# Design review: a helical minibinder against a Sphingomonas DUF736 protein

The starting design was an 83-residue minibinder that met its target, a DUF736 family protein from Sphingomonas, with three helices.

Target sequence: MTTIGTFTQTDEDEFVGELQCFTFHRENLRIVSATDRTSDKSPTHLMMYGDSEVAQGWLNHTQDDRPYIGFRIDDPGFVAPIYPGLYARGDGHSFDLNWTRPKKRRED

Starting binder: SNPDDMSPYDLAFEVMGLISRAFAAMHDKKVKGIPISEDDEDEYDRLYDEAADLLYRFPREVDVAGFKRVFRRLRALIRRLRN

Computed backbone of the complex, before any changes:
């Protein structure tokens, strides 16, 4: 499980932060509440880079009723879309975007 | 709840949600210091790859049987991770 981004909650409905990993870095990202939802399948959150929507997020809760946002991020440079999750770090304002690379089938 | 009663669009959406829920369950165990079995990690990796491929091809190529199989296996994995 790898942290590929860090965000700070700046408002009830807004997080600001960055994607950072070894091969890419994108600063000045905003996660905002979606306002034009047409169904319960619509994203609850959008990740914005300037005016560009770069990811869609869905707020959900664990069995213990702890919130997280599941994201779908796709980019022409990706082999396939990725599905990281945004989780509270526990300090009340910091959030980590966590992802895990699937392992290849284990050899026996 | 029953993949046999879902439209292809509903089934694809639910599979995407199950990936996130399985990852959240694994993340929860990691935060609590509860070990995850190697078999469950491998199953997640296999199901992630299968689901991502199915979702990437959807809706141009719809593999309903694949979506149902991944749906059922992800639900079973989530149940194991919750114990």
């Amino acid at each position: 499980m790898t942290t590929i981004g860090t965000f700070t909650q700046t408002d009830e409905d807004e997080f600001v932060g960055e994607l950072q990993c070894f091969t890419f870095h994108r600063e000045n990202l905003r996660i905002v509440s979606a306002t034009d939802r047409t169904s319960d399948k619509s994203p609850t959150h959008l990740m914005m880079y300037g005016d560009s929507e770069v990811a869609q997020g869905w707020l959900n809760h664990t069995q213990d009723d702890r919130p997280y946002i599941g994201f779908r991020i796709d980019d022409p440079g990706f082999v396939a879309p990725i599905y990281p999750g945004l989780y509270a770090r526990g300090d009340g304002h910091s959030f980590d975007l966590n992802w895990t690379r699937p392992k290849k089938r284990r050899e026996d | 709840s029953n993949p046999d009663d879902m439209s292809p669009y509903d089934l694809a959406f639910e599979v995407m949600g199950l990936i996130s829920r399985a990852f959240a369950a694994m993340h929860d165990k990691k935060v609590k210091g509860i070990p995850i079995s190697e078999d469950d990690e491998d199953e997640y990796d296999r199901l992630y790859d299968e689901a991502a491929d199915l979702l990437y091809r959807f809706p141009r190529e719809v593999d309903v049987a694949g979506f149902k199989r991944v749906f059922r296996r992800l639900r079973a994995l989530i149940r194991r991770l919750r114990n």

Helix 1 lay across target strands bearing Trp58, Tyr68 and Tyr87, with charged residues pairing with the target's Lys41 at one end and Asp64 and Arg66 at the other. Helix 2 rested on the target's Pro81, Tyr83, Pro102 and Lys103, all in loops. Helix 3 touched only the target's Gln63.

Nothing was measured in the lab: the structures were predicted, and each effect was judged by a model's score for the interface. Each variant was built on and compared with the reference, the best design up to that point.

## Around the target's Trp58 and Tyr83

G17Q had a positive predicted effect and became the reference. Gly17 in helix 1 had made no lasting contact, whereas glutamine lay against the target's Trp58. It probably helped by covering more of the indole ring, and glutamine also suits a helix better than glycine.

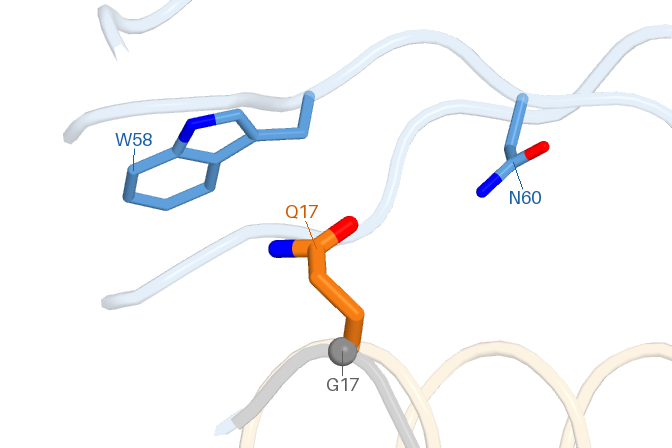
G17Q near the target's Trp58 and Asn60, with the old residue gray, the new side chain orange and target residues blue. In every panel, a dashed line is a polar contact in that particular model; only those that persist from model to model count as bonds in the text.

M16Q was about level by the score and was not kept. Met16 had touched the target's Trp58, Arg72 and Tyr83, and glutamine retained both aromatic partners. A polar side chain of similar length apparently served as well, even without reaching that arginine.

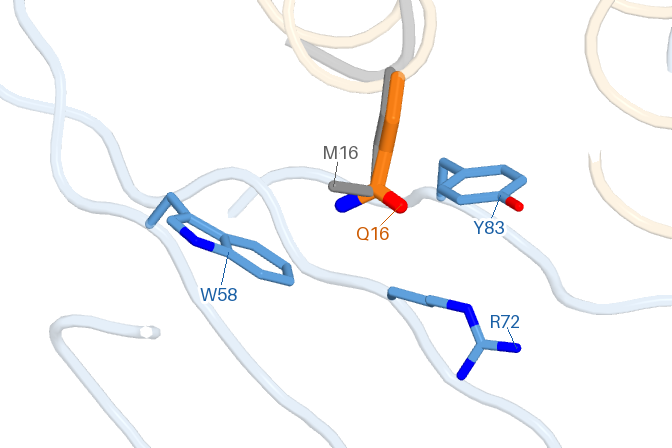
M16Q with the target's Trp58, Arg72 and Tyr83.

For L55F the predicted effect was negative. Phenylalanine met the target's Tyr83 from helix 2, as leucine had, but the binder's Tyr48 lost its hydrogen bond to that residue's backbone. Binder Tyr56 also left target Pro81, and binder Asp10 lost its salt bridge to target Lys41. The bulkier ring may have disturbed how the binder sat.

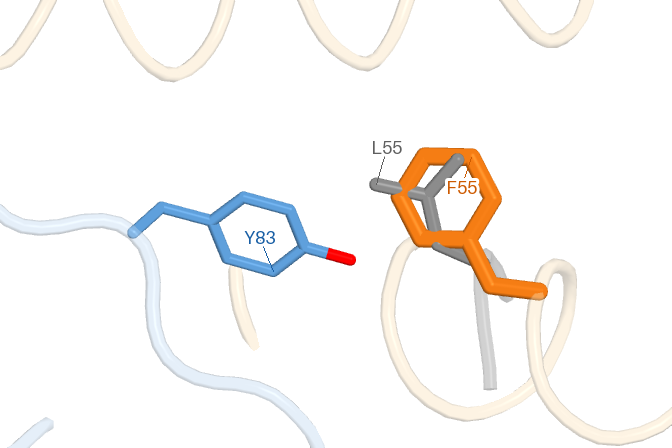
L55F beside the target's Tyr83.

## Helix 1 and the patch at the target's Met1 and Tyr87

F13Y+F23H was far superior by the score and became the reference. Tyr13 kept phenylalanine's contacts with the target's Lys41 and Trp58. His23 stayed against the target's Met1, Tyr87 and Asn98, gave up Trp99, and formed hydrogen bonds to Tyr87 and Thr100. The backbone of binder Ala24 also bonded to target Tyr87. A polar ring plausibly suits these hydroxyl-bearing neighbors, though the credit cannot be divided between the edits.

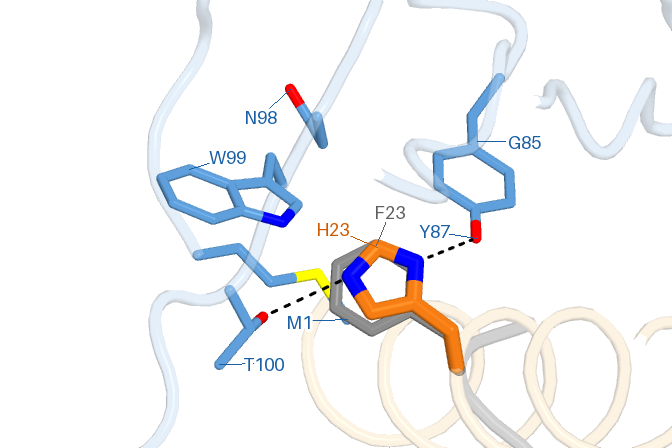
F23H among the target's Met1, Gly85, Tyr87, Asn98, Trp99 and Thr100.

I19V+M26I had an essentially neutral predicted effect, so the reference stood. Valine only grazed the target's Tyr83, like the isoleucine before it. Ile26 sat more closely against the target's Met1 than methionine had, with no evident net benefit.

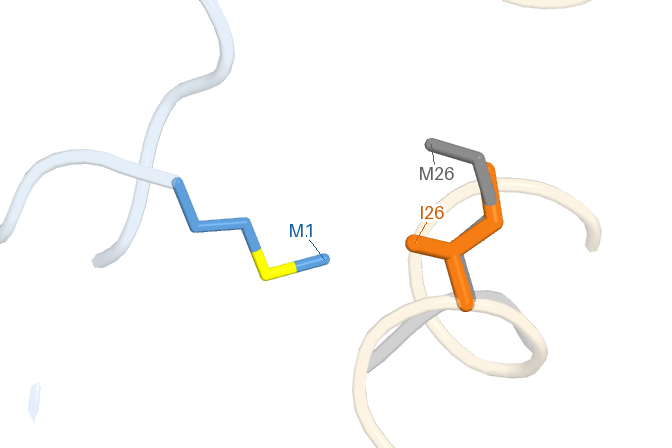
M26I next to the target's Met1.

## Both helices along the target's loops and strands

I19V+Y48P came out far inferior by the score, and the model could not place the binder reliably. In the reference, Tyr48 lay against the target's Tyr83 and Pro102 and hydrogen-bonded to Trp99 and the Tyr83 backbone. Proline offers neither that ring nor its hydroxyl, and tends to break helices. Since I19V had been tolerated in the previous pair, Y48P was the likelier cause.

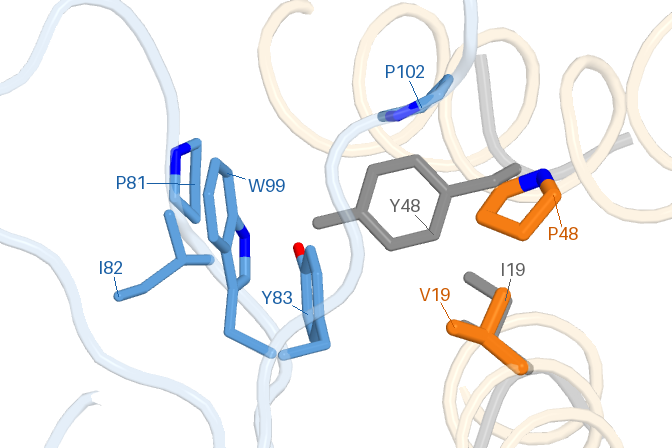
Y48P and I19V, shown with the target's Pro81, Ile82, Tyr83, Trp99 and Pro102.

The predicted effect of H23L+D45Y was strongly negative. Leucine touched the target's Met1 and Pro84 but could not make histidine's hydrogen bonds, and binder Ala24 lost its hold on target Tyr87. In helix 2, Tyr45 rested on the target's Thr100 and Lys103, without aspartate's contact with Pro102 or its bond to the Lys103 backbone. Both sites lost polar interactions, so either could have been responsible.

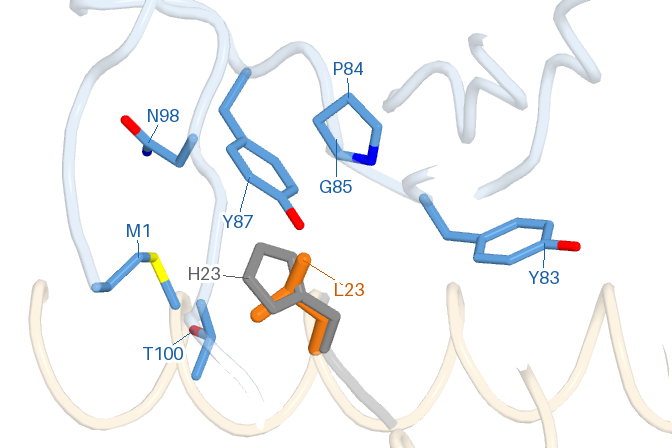
H23L with the target's Met1, Tyr83, Pro84, Gly85, Tyr87, Asn98 and Thr100.

D10E proved inferior by the score. Asp10 had formed a salt bridge with the target's Lys41, which glutamate only brushed. The charge was the same, so the extra length probably misplaced the carboxylate. Farther away, binder Met16 regained target Arg72, while binder Asp45 lost its bond to the target backbone.

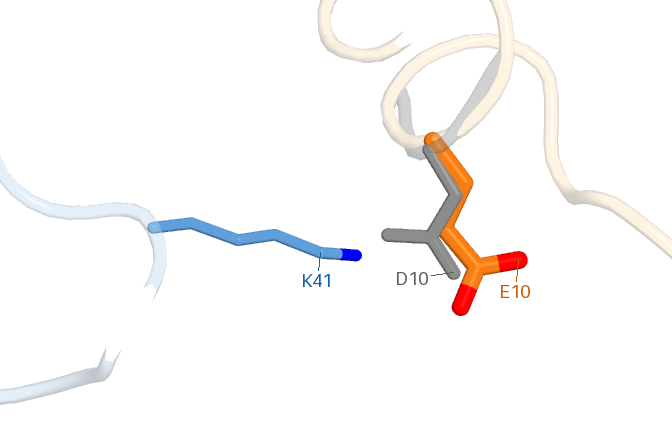
D10E near the target's Lys41.

With Y13L+H27K, the predicted effect was strongly negative, and no dependable binding arrangement emerged. Tyr13 had covered the target's Lys41 and Trp58, and His27 its Met1 and Tyr87. Each edit removed a flat ring from beside an aromatic partner, which may explain the result, but neither was tested alone.

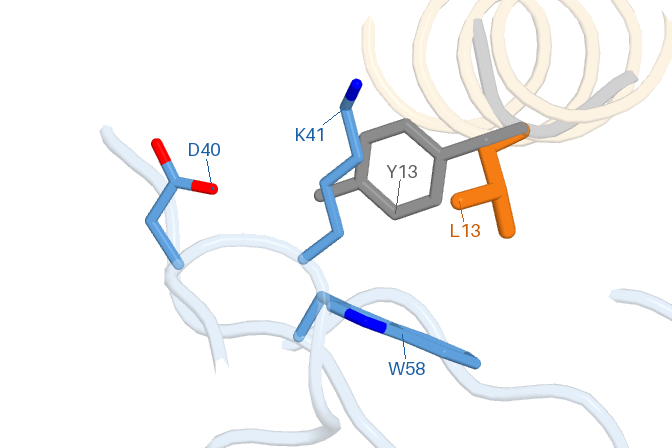
Y13L laid onto the earlier design's pose, with the target's Asp40, Lys41 and Trp58.

Q17F+H23F scored as far inferior, again leaving the binder's position uncertain. It put a bulky ring where glutamine had met the target's Trp58 and removed the groups that bonded to the target's Tyr87 and Thr100. Earlier designs had docked with Phe23, so Phe17 or the combination may have added to the damage.

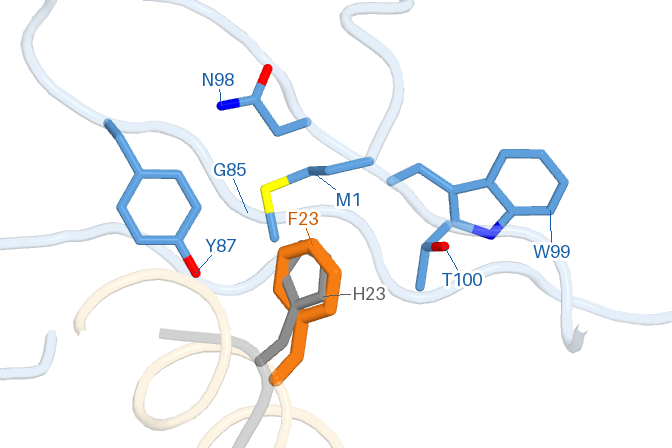
H23F with the target's Met1, Gly85, Tyr87, Asn98, Trp99 and Thr100.

Y48H+L55K had a large negative predicted effect. His48 kept the target's Pro102 but lost tyrosine's packing on Tyr83 and both of its hydrogen bonds. Lys55 made only glancing contact with target Tyr83, where leucine had rested. Together the edits largely uncovered that ring, the likely reason for the drop.

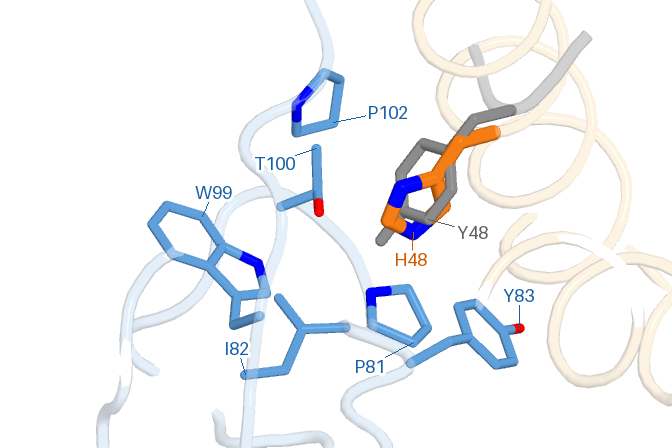
Y48H with the target's Pro81, Ile82, Tyr83, Trp99, Thr100 and Pro102.

H23Q on its own was far inferior by the score. Glutamine preserved the hydrogen bonds to the target's Tyr87 and Thr100 and even added one to the Gly85 backbone. However, it no longer touched target Asn98, binder Ala24 stopped packing on target Tyr87, and binder Asp45 lost target Pro102 and Lys103. Hydrogen bonding alone thus seemed insufficient, and histidine's compact, rigid shape may also matter.

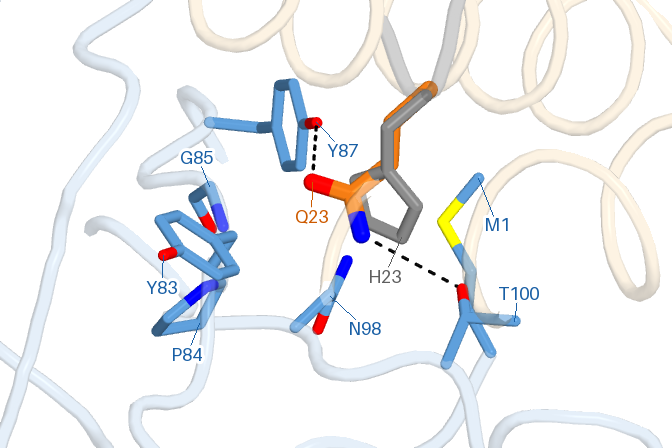
H23Q with the target's Met1, Tyr83, Pro84, Gly85, Tyr87, Asn98 and Thr100.

## The interface rim and the target's Tyr87 patch

For Y56D, the predicted effect was strongly negative. Tyr56 in helix 2 had covered the target's Ala80 and Pro81, whereas aspartate found no stable partner and the binder shifted. A short, charged side chain is a poor match for that nonpolar surface, and the tyrosine may have helped fix the binder's orientation.

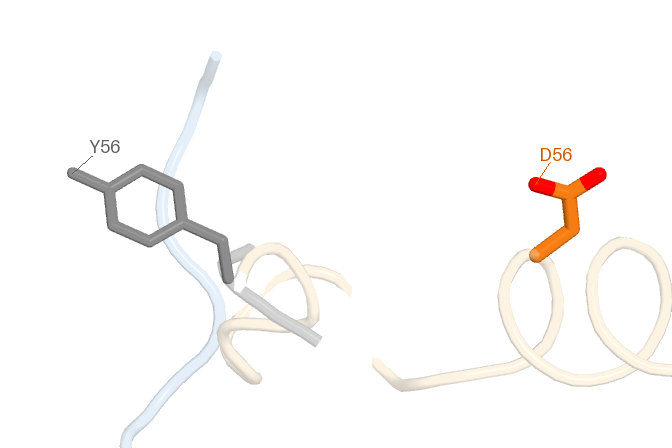
Y56D with the old binder laid onto the new pose, where no target residue is near enough to be drawn.

E14R+D28E was far inferior by the score and yielded no trustworthy placement. Glu14 had no regular target partner, while Asp28 paired with the target's Arg66 close to its like-charged Asp64. Lengthening the acid may have upset that balance, or the charge reversal at binder position 14 may have mattered. The contacts do not settle it.

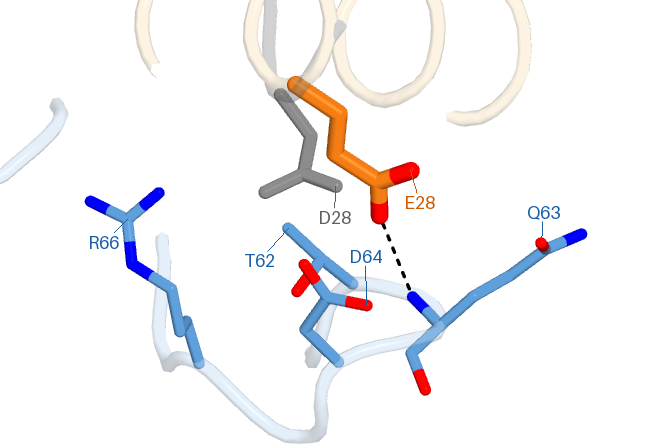
D28E near the target's Thr62, Gln63, Asp64 and Arg66.

Y13F+H23W produced a large negative predicted effect, with the binding mode unresolved. Phe13 had already sat against the target's Lys41 and Trp58 in earlier designs, which casts more suspicion on Trp23. Its double ring may be too large for the space histidine filled among the target's Met1, Tyr87 and Asn98.

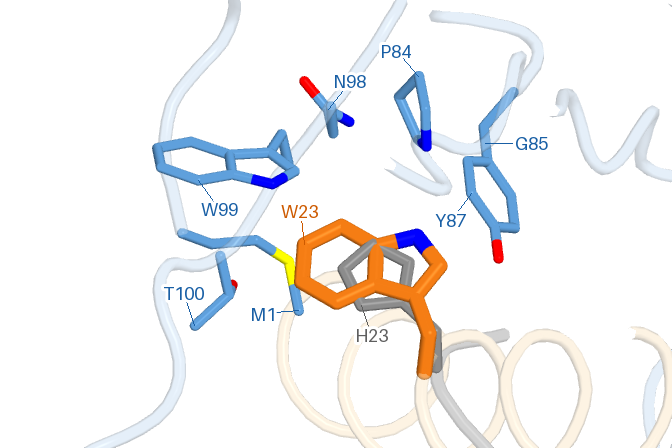
H23W with the target's Met1, Pro84, Gly85, Tyr87, Asn98, Trp99 and Thr100.

## The target's C-terminal tail and Gln63

D45E+R82E was far superior by the score and became the reference. Where Asp45 had touched the target's Pro102 and bonded to the Lys103 backbone, Glu45 lay along Thr100 and Lys103, with a hydrogen bond between the two main chains. Binder Tyr48 gained packing on target Trp99, and binder Asp49 on target Lys103. In helix 3, Glu82 touched the target's Gln63 as arginine had. The new contacts suggest a closer fit to the basic tail, and a more negative binder could also suit it, but neither edit was isolated.

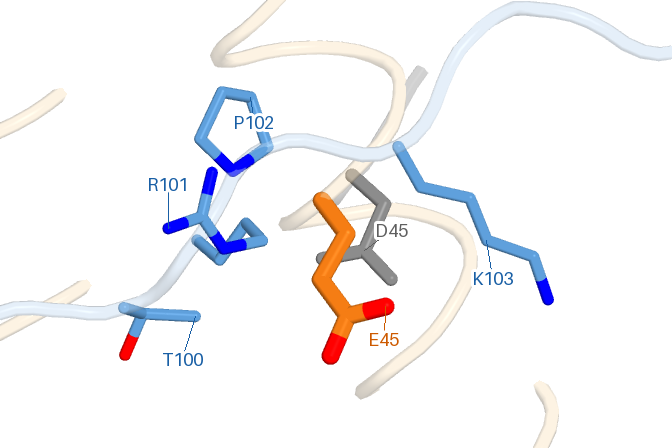
D45E with the target's Thr100, Arg101, Pro102 and Lys103.

## The resulting complex

That variant was the best overall, carrying F13Y+G17Q+F23H+D45E+R82E. It was far superior to the start by the score, and its interface was predicted with confidence.

Final binder: SNPDDMSPYDLAYEVMQLISRAHAAMHDKKVKGIPISEDDEDEYERLYDEAADLLYRFPREVDVAGFKRVFRRLRALIRRLEN

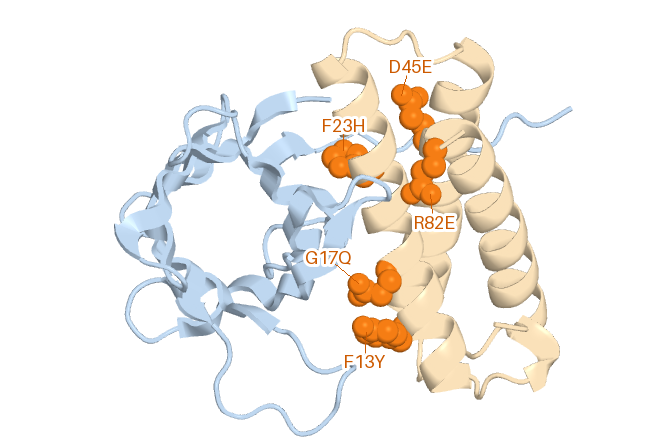
The final complex, with the target pale blue, the binder pale orange and side chains that differ from the start as orange spheres.

## What this target wants from a binder

On helix 1, the predictions favor a compact polar ring, His23, against the target's Tyr87, Asn98 and Thr100. They also favor covering the target's Trp58 with Gln17 and an aromatic residue at binder position 13, and pairing its Lys41 with the short Asp10. The binder's His27 and Asp28 are reasonable to retain, though they were only changed in pairs. Binder positions 16, 19 and 26 tolerated the modest edits tried.

On helix 2, the predictions favor Tyr48 and Leu55 around the target's Tyr83, and Tyr56 over its Pro81. Acids suit the target's basic tail: in the final model, binder Glu45 ran alongside it, while binder Asp42 and Asp49 formed salt bridges with target Lys103 and Lys104. Glu82 in helix 3 was favored together with Glu45.

The predictions argue against replacing the binder's His23 even with another hydrogen-bonding residue, lengthening its Asp10, enlarging its Leu55 to phenylalanine, putting proline in helix 2, or trading its Tyr48 and Tyr56 for smaller polar side chains.